Interviewer: The target is a putative restriction endonuclease domain-containing protein from Sphingomonas.

Target sequence: MVHMASIALDPAYRRVSVEEFLRMDFGDAKAELEDGIIFMMAGGTPEHALIAARLIRHLGNALDGSGCEPVGSDMPLRTEERTMRLPDVSVYCGPIGRPEDPGRAGPVVLIEVLSPSTSDHDQKVKLLEYQALPSVREIMFIDPITGAVRAVRRSDDDGWSDRWLRGDEQLELRSLGVSLTRAELGLPD

Starting minibinder: MAERLERRYRIKELEDDPDDNFVQVILEDEDGDELGFIIGFDDDFDEDRWLPIAEQIMRQLFVERAE

Folding the sequences together gives this model.
């Protein structure tokens, strides 16, 4: 089986630029750009949609007046020269703008709500990309089916902690000074 | 910066590989020169849904419309 990354390296195929990608209309579908290769995303499950919506609602309420704002998956994030991601939830604590806007803040927190199609390889690739962004302090992966939560946090020495939260732990976002409960998100125990 | 294509291209070939969740698109200009692209899809690939979308994406990038 040919891995998509191997095919994307074939020089016979033209890479799509971020500028080209951002001009495209994908209709009702969403897409990401990975090293110049367009990937069409399947729609999320109802569980995925509910958790993403609850994240935005509870974070928005908790962050009101703080200068930080959560945004949904319509906020594209350039992680590499020809890579654009659509994180399910991103939190920005500075000027929000389009990917090319000068002075745009980078995200402080990135949260992915996993779908059945998400592989361990896909998570690893995205994690490495997000960790390379200087603004990012915390990354969370949430499994809506099992309720499992993985928290990856940047330390002051630019190291990272990376662990699965216990079932009795709240979802603490230390960089923002807020915590969310599993009940608030509707996660199973 | 990416150079914009001014030559008209036609979609010569759309081939899907459902095992690898991608579509190969071959464009051909009026001189017969080919240009290839790959579009990937999520695990929930549905040929009837995704092939028309792949074609429409390519038309937005590189194929001038008559009229």
């Amino acid at each position: 089986m040919v891995h998509m990354a191997s095919i994307a390296l074939d020089p016979a195929y033209r890479r799509v630029s971020v500028e080209e990608f951002l001009r495209m209309d994908f209709g009702d579908a969403k897409a990401e750009l990975e090293d110049g290769i367009i990937f069409m995303m399947a729609g999320g499950t109802p569980e995925h949609a509910l958790i993403a919506a609850r994240l935005i609602r509870h974070l928005g309420n908790a962050l009101d007046g703080s200068g930080c704002e959560p945004v949904g998956s319509d906020m594209p994030l350039r992680t590499e020269e020809r890579t654009m991601r659509l994180p399910d939830v991103s939190v920005y604590c500075g000027p929000i703008g389009r990917p090319e806007d000068p002075g745009r803040a980078g995200p402080v927190v990135l949260i992915e709500v996993l779908s059945p199609s998400t592989s361990d390889h896909d998570q690893k690739v995205k994690l490495l990309e997000y960790q390379a962004l200087p603004s990012v302090r915390e990354i969370m992966f949430i499994d809506p089916i099992t309720g499992a939560v993985r928290a990856v946090r940047r330390s002051d020495d630019d190291g990272w902690s990376d662990r699965w939260l216990r079932g009795d732990e709240q979802l603490e976002l230390r960089s923002l000074g807020v915590s969310l409960t599993r009940a608030e998100l509707g996660l199973p125990d | 910066m990416a150079e914009r294509l001014e030559r008209r291209y036609r979609i010569k070939e759309l081939e899907d590989d459902p095992d690898d969740n991608f579509v190969q698109v071959i464009l051909e200009d009026e001189d017969g020169d080919e240009l290839g692209f790959i579009i990937g899809f999520d695990d929930d690939f549905d040929e009837d849904r995704w092939l028309p979308i792949a074609e429409q994406i390519m038309r937005q990038l590189f194929v001038e419309r008559a009229e």

All structures and binding outcomes here are computational predictions, and none has been measured.

What happens with Q24N, G36L, F41H and I57R together?

Designer: Originally, Gln24 hydrogen-bonds to target Tyr13, Gly36 pairs backbones with target Arg14, and Phe41 and Ile57 contact target Met40, with Ile57 also reaching Met24, Phe26 and Ile38. Predicted affinity is about unchanged, so the baseline stays. The binder docks differently, with Asn24 and Leu36 against target Ile7. New contacts may offset lost ones.

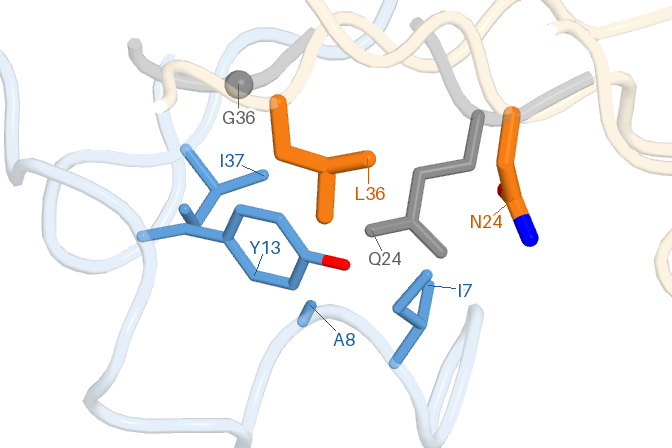
G36L and Q24N near target Ile7, Ala8, Tyr13 and Ile37, with old side chains gray, new ones orange and target residues blue. The close-ups each come from a single predicted structure, whose polar contacts are dashed; only those that persist from model to model count as bonds in the text.

Interviewer: What about I39N?

Designer: Ile39, in the binder's third strand, rests against target Ile38. The variant is predicted to bind far worse. No reliable docking emerges, perhaps because a polar amide suits this hydrophobic spot poorly.

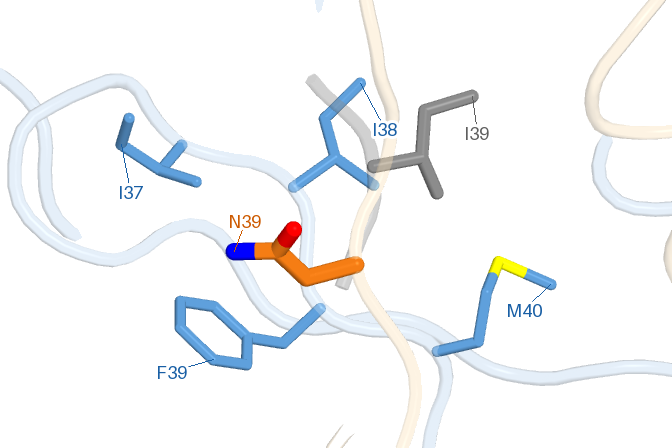
I39N beside target Ile37, Ile38, Phe39 and Met40.

Interviewer: And R65E?

Designer: Arg65, in the binder's tail, makes no lasting target contact. Predicted affinity rises sharply, and this becomes the baseline. Glu65 makes none either, but binder Phe45 now meets target Ala29 and binder Arg49 forms a salt bridge with target Asp28, while Leu35 leaves target Arg14. The effect seems indirect.

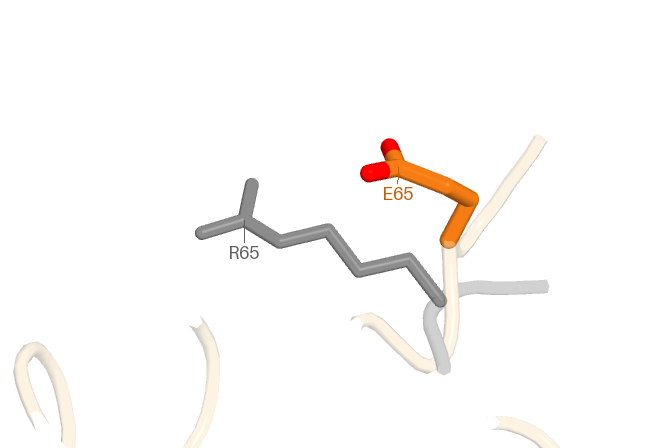
R65E, with no target residue close enough to draw.

Interviewer: How does I57Y fare?

Designer: Ile57, on the binder's helix, nestles against target Met24, Phe26 and Ile38. The calculation strongly disfavors the mutation. The binder shifts, putting Tyr57 against target Ala29, Met40 and Ala42. The ring probably fits the original hydrophobic patch badly.

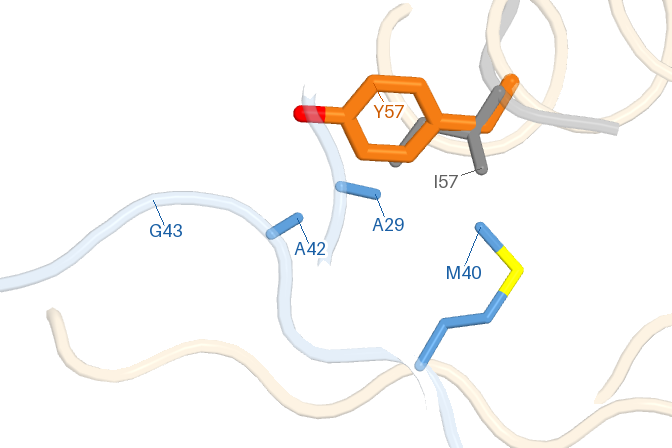
I57Y near target Ala29, Met40, Ala42 and Gly43.

Interviewer: What does D20E do?

Designer: Loop residue Asp20 only grazes target Met1 and Met4. The mutation is predicted to be neutral and is not kept. Glu20 retains the charge and finds no consistent partner, suggesting a peripheral position.

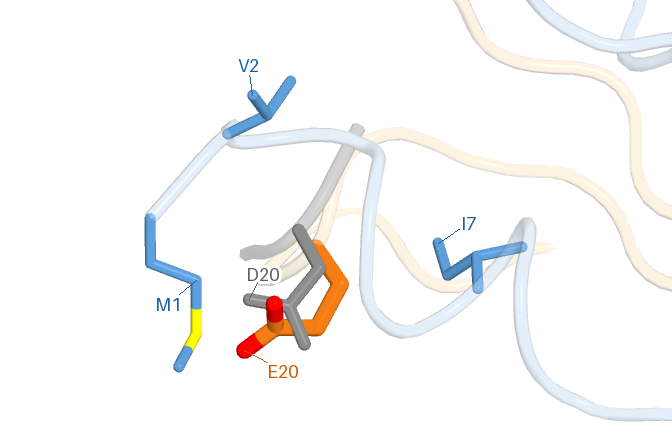
D20E near target Met1, Val2 and Ile7.

Interviewer: What about E3K?

Designer: Glu3, near the binder's N-terminus, has no persistent target contact. Predicted affinity falls steeply. Lys3 has none either, yet the Phe45 contact with target Ala29 and the Arg49 salt bridge vanish. Local contacts do not explain why.

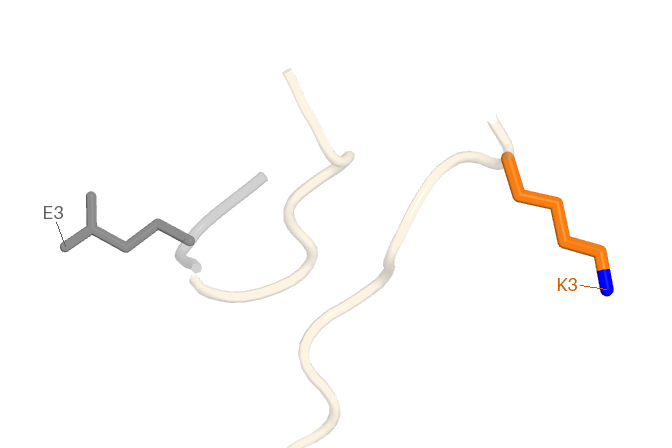
E3K, with no target residue within drawing range.

Interviewer: And D42Y?

Designer: Asp42, just past the third strand, hydrogen-bonds to target Ser117 and the backbones of Met40 and Ala42. The mutation is predicted to be very damaging. Tyr42 keeps the Met40 bond and adds others to target Glu32 and Arg85, but loses those to Ala42 and Ser117, and binder Phe45 loses its packing. A compact polar group seems to fit better.

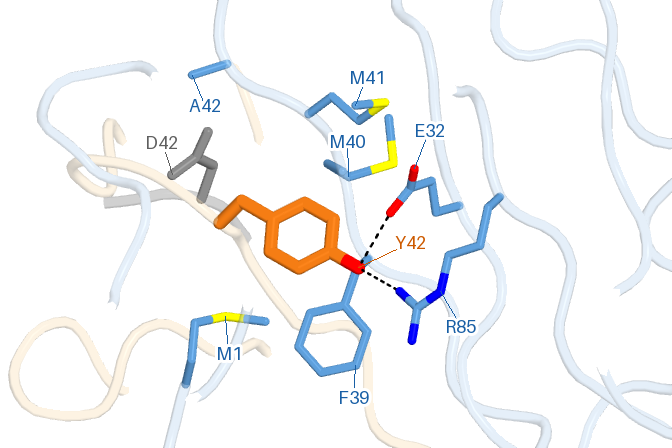
D42Y among target Glu32, Phe39, Met40, Met41, Ala42 and Arg85.

Interviewer: What comes of F41M?

Designer: Phe41 lies against target Met40. This variant is predicted to bind much worse. The new methionine hardly reaches that partner, and neighboring Asp42 loses its backbone bond to it. The rigid ring may brace this end of the strand.

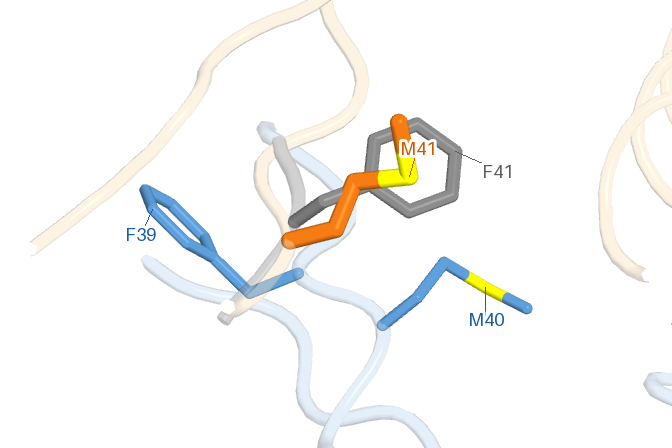
F41M beside target Phe39 and Met40.

Interviewer: How about Q60E?

Designer: Gln60, on the helix, touches target Met24 and Asp25 and hydrogen-bonds to the Asp25 backbone. Predicted affinity drops substantially. Glu60 gains a salt bridge with target Arg23 but loses the Asp25 bond. Glutamate lacks the amide's hydrogen-bond donor and may be repelled by Asp25.

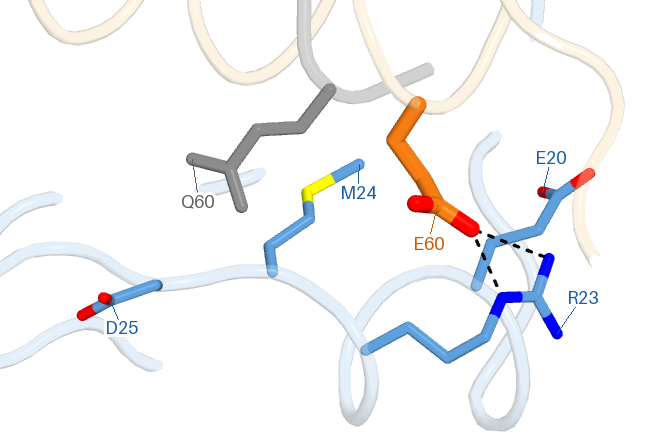
Q60E near target Glu20, Arg23, Met24 and Asp25.

Interviewer: What happens with E6P, D20E, G40R and E64M?

Designer: Glu6 and Glu64 have no regular target partner, Asp20 brushes the target's N-terminus, and Gly40 pairs backbones with target Ile38 and Met40. The variant is predicted to bind better, so all four enter the baseline. Arg40 preserves the pairing, lies against target Ile37 and Phe39, and forms a salt bridge with Glu34. The other three make little or no contact. Arg40 is the plausible contributor, but no variant isolates it.

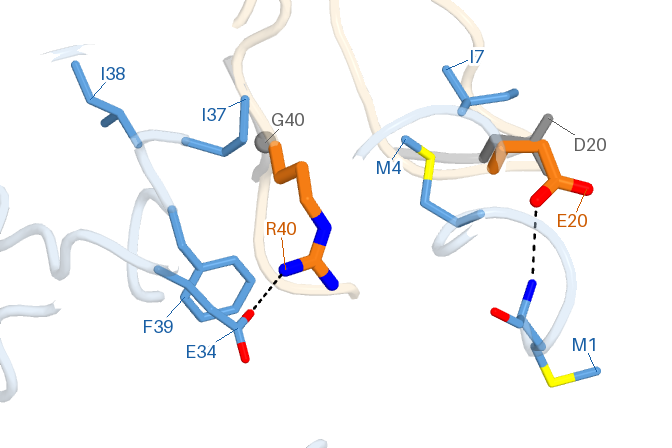
G40R and D20E with target Met4, Ile7, Glu34, Ile37, Ile38 and Phe39.

Interviewer: And F22L, I38R, F41M and L61F?

Designer: On the target, Phe22 contacts Met4 and Ile7, binder Ile38 contacts Tyr13, Phe41 contacts Met40, and Leu61 contacts Glu20 and Met24. The combination is heavily disfavored by the calculation. It has no dependable docked arrangement. Placing arginine at a hydrophobic contact may hurt, though F41M was already unfavorable alone.

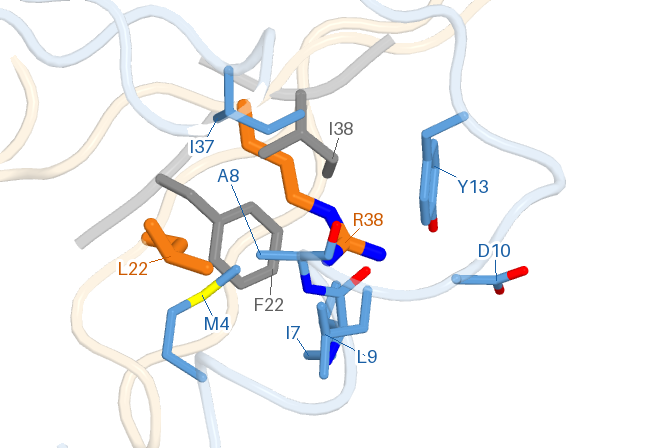
I38R and F22L laid onto the earlier pose, near target Met4, Ile7, Tyr13 and Ile37.

Interviewer: What about F22W, G36S, I57W and Q60Y?

Designer: The original residues touch, respectively, the target's Met4 and Ile7, its Arg14 backbone, its Met24 patch and its Asp25. Predicted binding is far worse. In a different pose, Trp57 meets target Ala29, Met40 and Ala42, as Tyr57 did, while Ser36 lacks the backbone bond and Tyr60 has no stable contact. Bulk at 57 is one suspect among several.

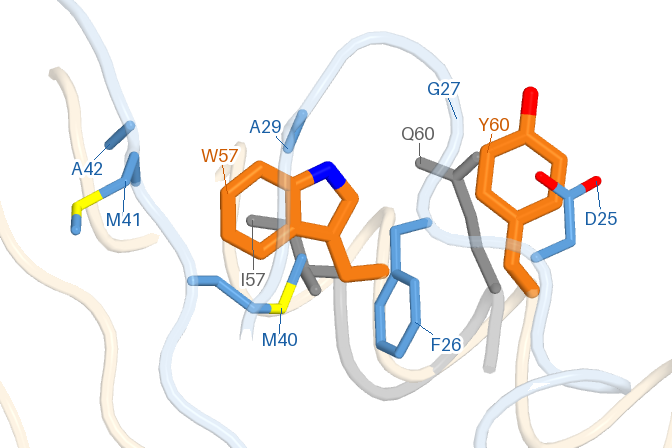
I57W and Q60Y near target Asp25, Phe26, Ala29, Met40 and Ala42.

Interviewer: What does E3K do on this baseline?

Designer: Glu3 still has no steady partner on the target. This time predicted affinity hardly moves, and the baseline stands. Lys3 also stays out of contact, and Gln60 loses its packing against target Asp25. The earlier penalty may depend on the surrounding sequence.

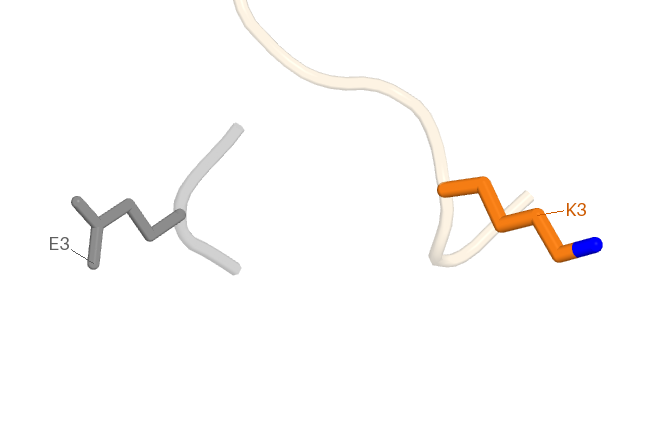
E3K, with no target residue near enough to show.

Interviewer: And F41Y?

Designer: Phe41 still sits against target Met40. The calculation disfavors the mutation by a wide margin. Tyr41 only skims target Phe39 and Met40, and binder Phe45 loses target Ala29. Aromaticity alone seems insufficient, and the hydroxyl may disturb the fit.

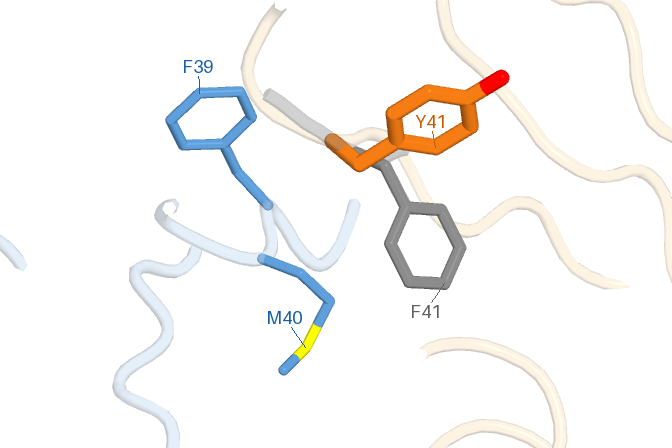
F41Y beside target Phe39 and Met40.

Interviewer: How do Q24E, F37W, I39V and R40L fare?

Designer: Gln24 bonds to target Tyr13, Phe37 covers target Arg14 and Val16, Ile39 lightly touches target Ile38 and Met40, and Arg40 supplies backbone bonds and the Glu34 salt bridge. Together the mutations are predicted to be severely damaging. The binder slides, bringing Glu24 and Val39 to target Ile7, and Leu40 retains neither the bridge nor the backbone bonds. Disrupted strand pairing is a likely cause, though no single mutation can be blamed.

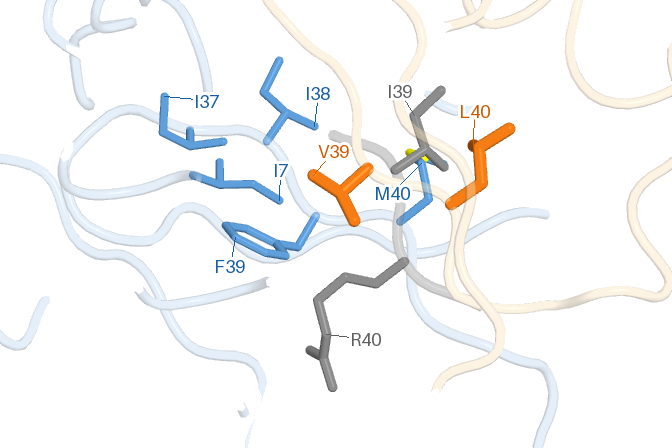
R40L and I39V near target Ile7, Ile37, Ile38, Phe39 and Met40.

Interviewer: What about I57A?

Designer: Ile57 spans target Met24, Phe26 and Ile38. Predicted affinity falls a long way. Ala57 reaches only Phe26, the binder shifts, and the Arg49 salt bridge disappears. Alanine probably underfills a site that tyrosine overfills.

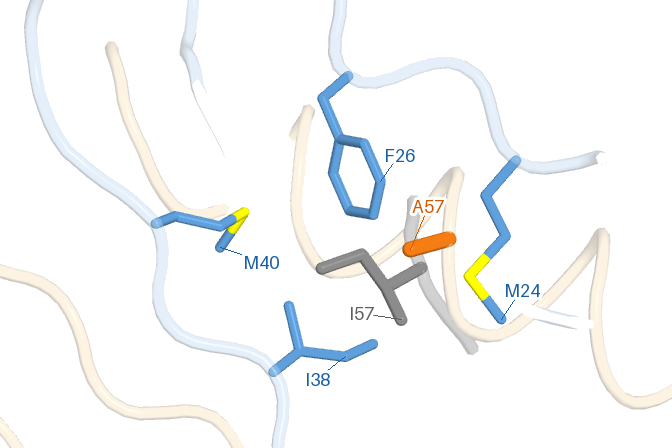
I57A beside target Met24, Phe26, Ile38 and Met40.

Interviewer: Which design is best overall?

Designer: The one carrying E6P, D20E, G40R, E64M and R65E. It is predicted to bind far better than the start, with a confidently modelled interface.

Final sequence: MAERLPRRYRIKELEDDPDENFVQVILEDEDGDELGFIIRFDDDFDEDRWLPIAEQIMRQLFVMEAE

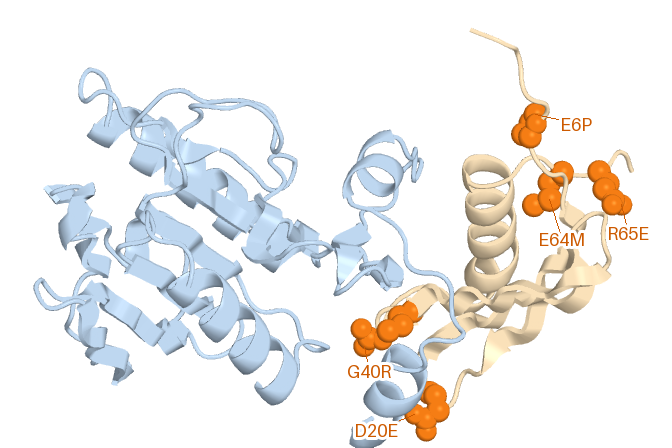
The final complex, with the target pale blue, the binder pale orange and mutated side chains as orange spheres.

Interviewer: What does this target want from a binder?

Designer: The predictions favor a strand that pairs with the target's backbone, through Gly36 at target Arg14 and Arg40 at target Ile38 and Met40, with arginine also reaching Glu34. On the binder, they favor a hydrophobic residue at 39, phenylalanine at 41 and a compact hydrogen-bonding aspartate at 42. The helix does best with a medium hydrophobic side chain at 57 and a neutral amide at 60. Phe22, Gln24, Phe37, Phe45, Arg49 and Leu61 extend the modelled interface, though none was changed alone. Glutamate is favored over arginine at 65, despite making no steady contact.

The calculations argue against asparagine at 39, methionine or tyrosine at 41, large rings or alanine at 57, and trading the hydrogen bonds at 42 or 60 for new polar contacts.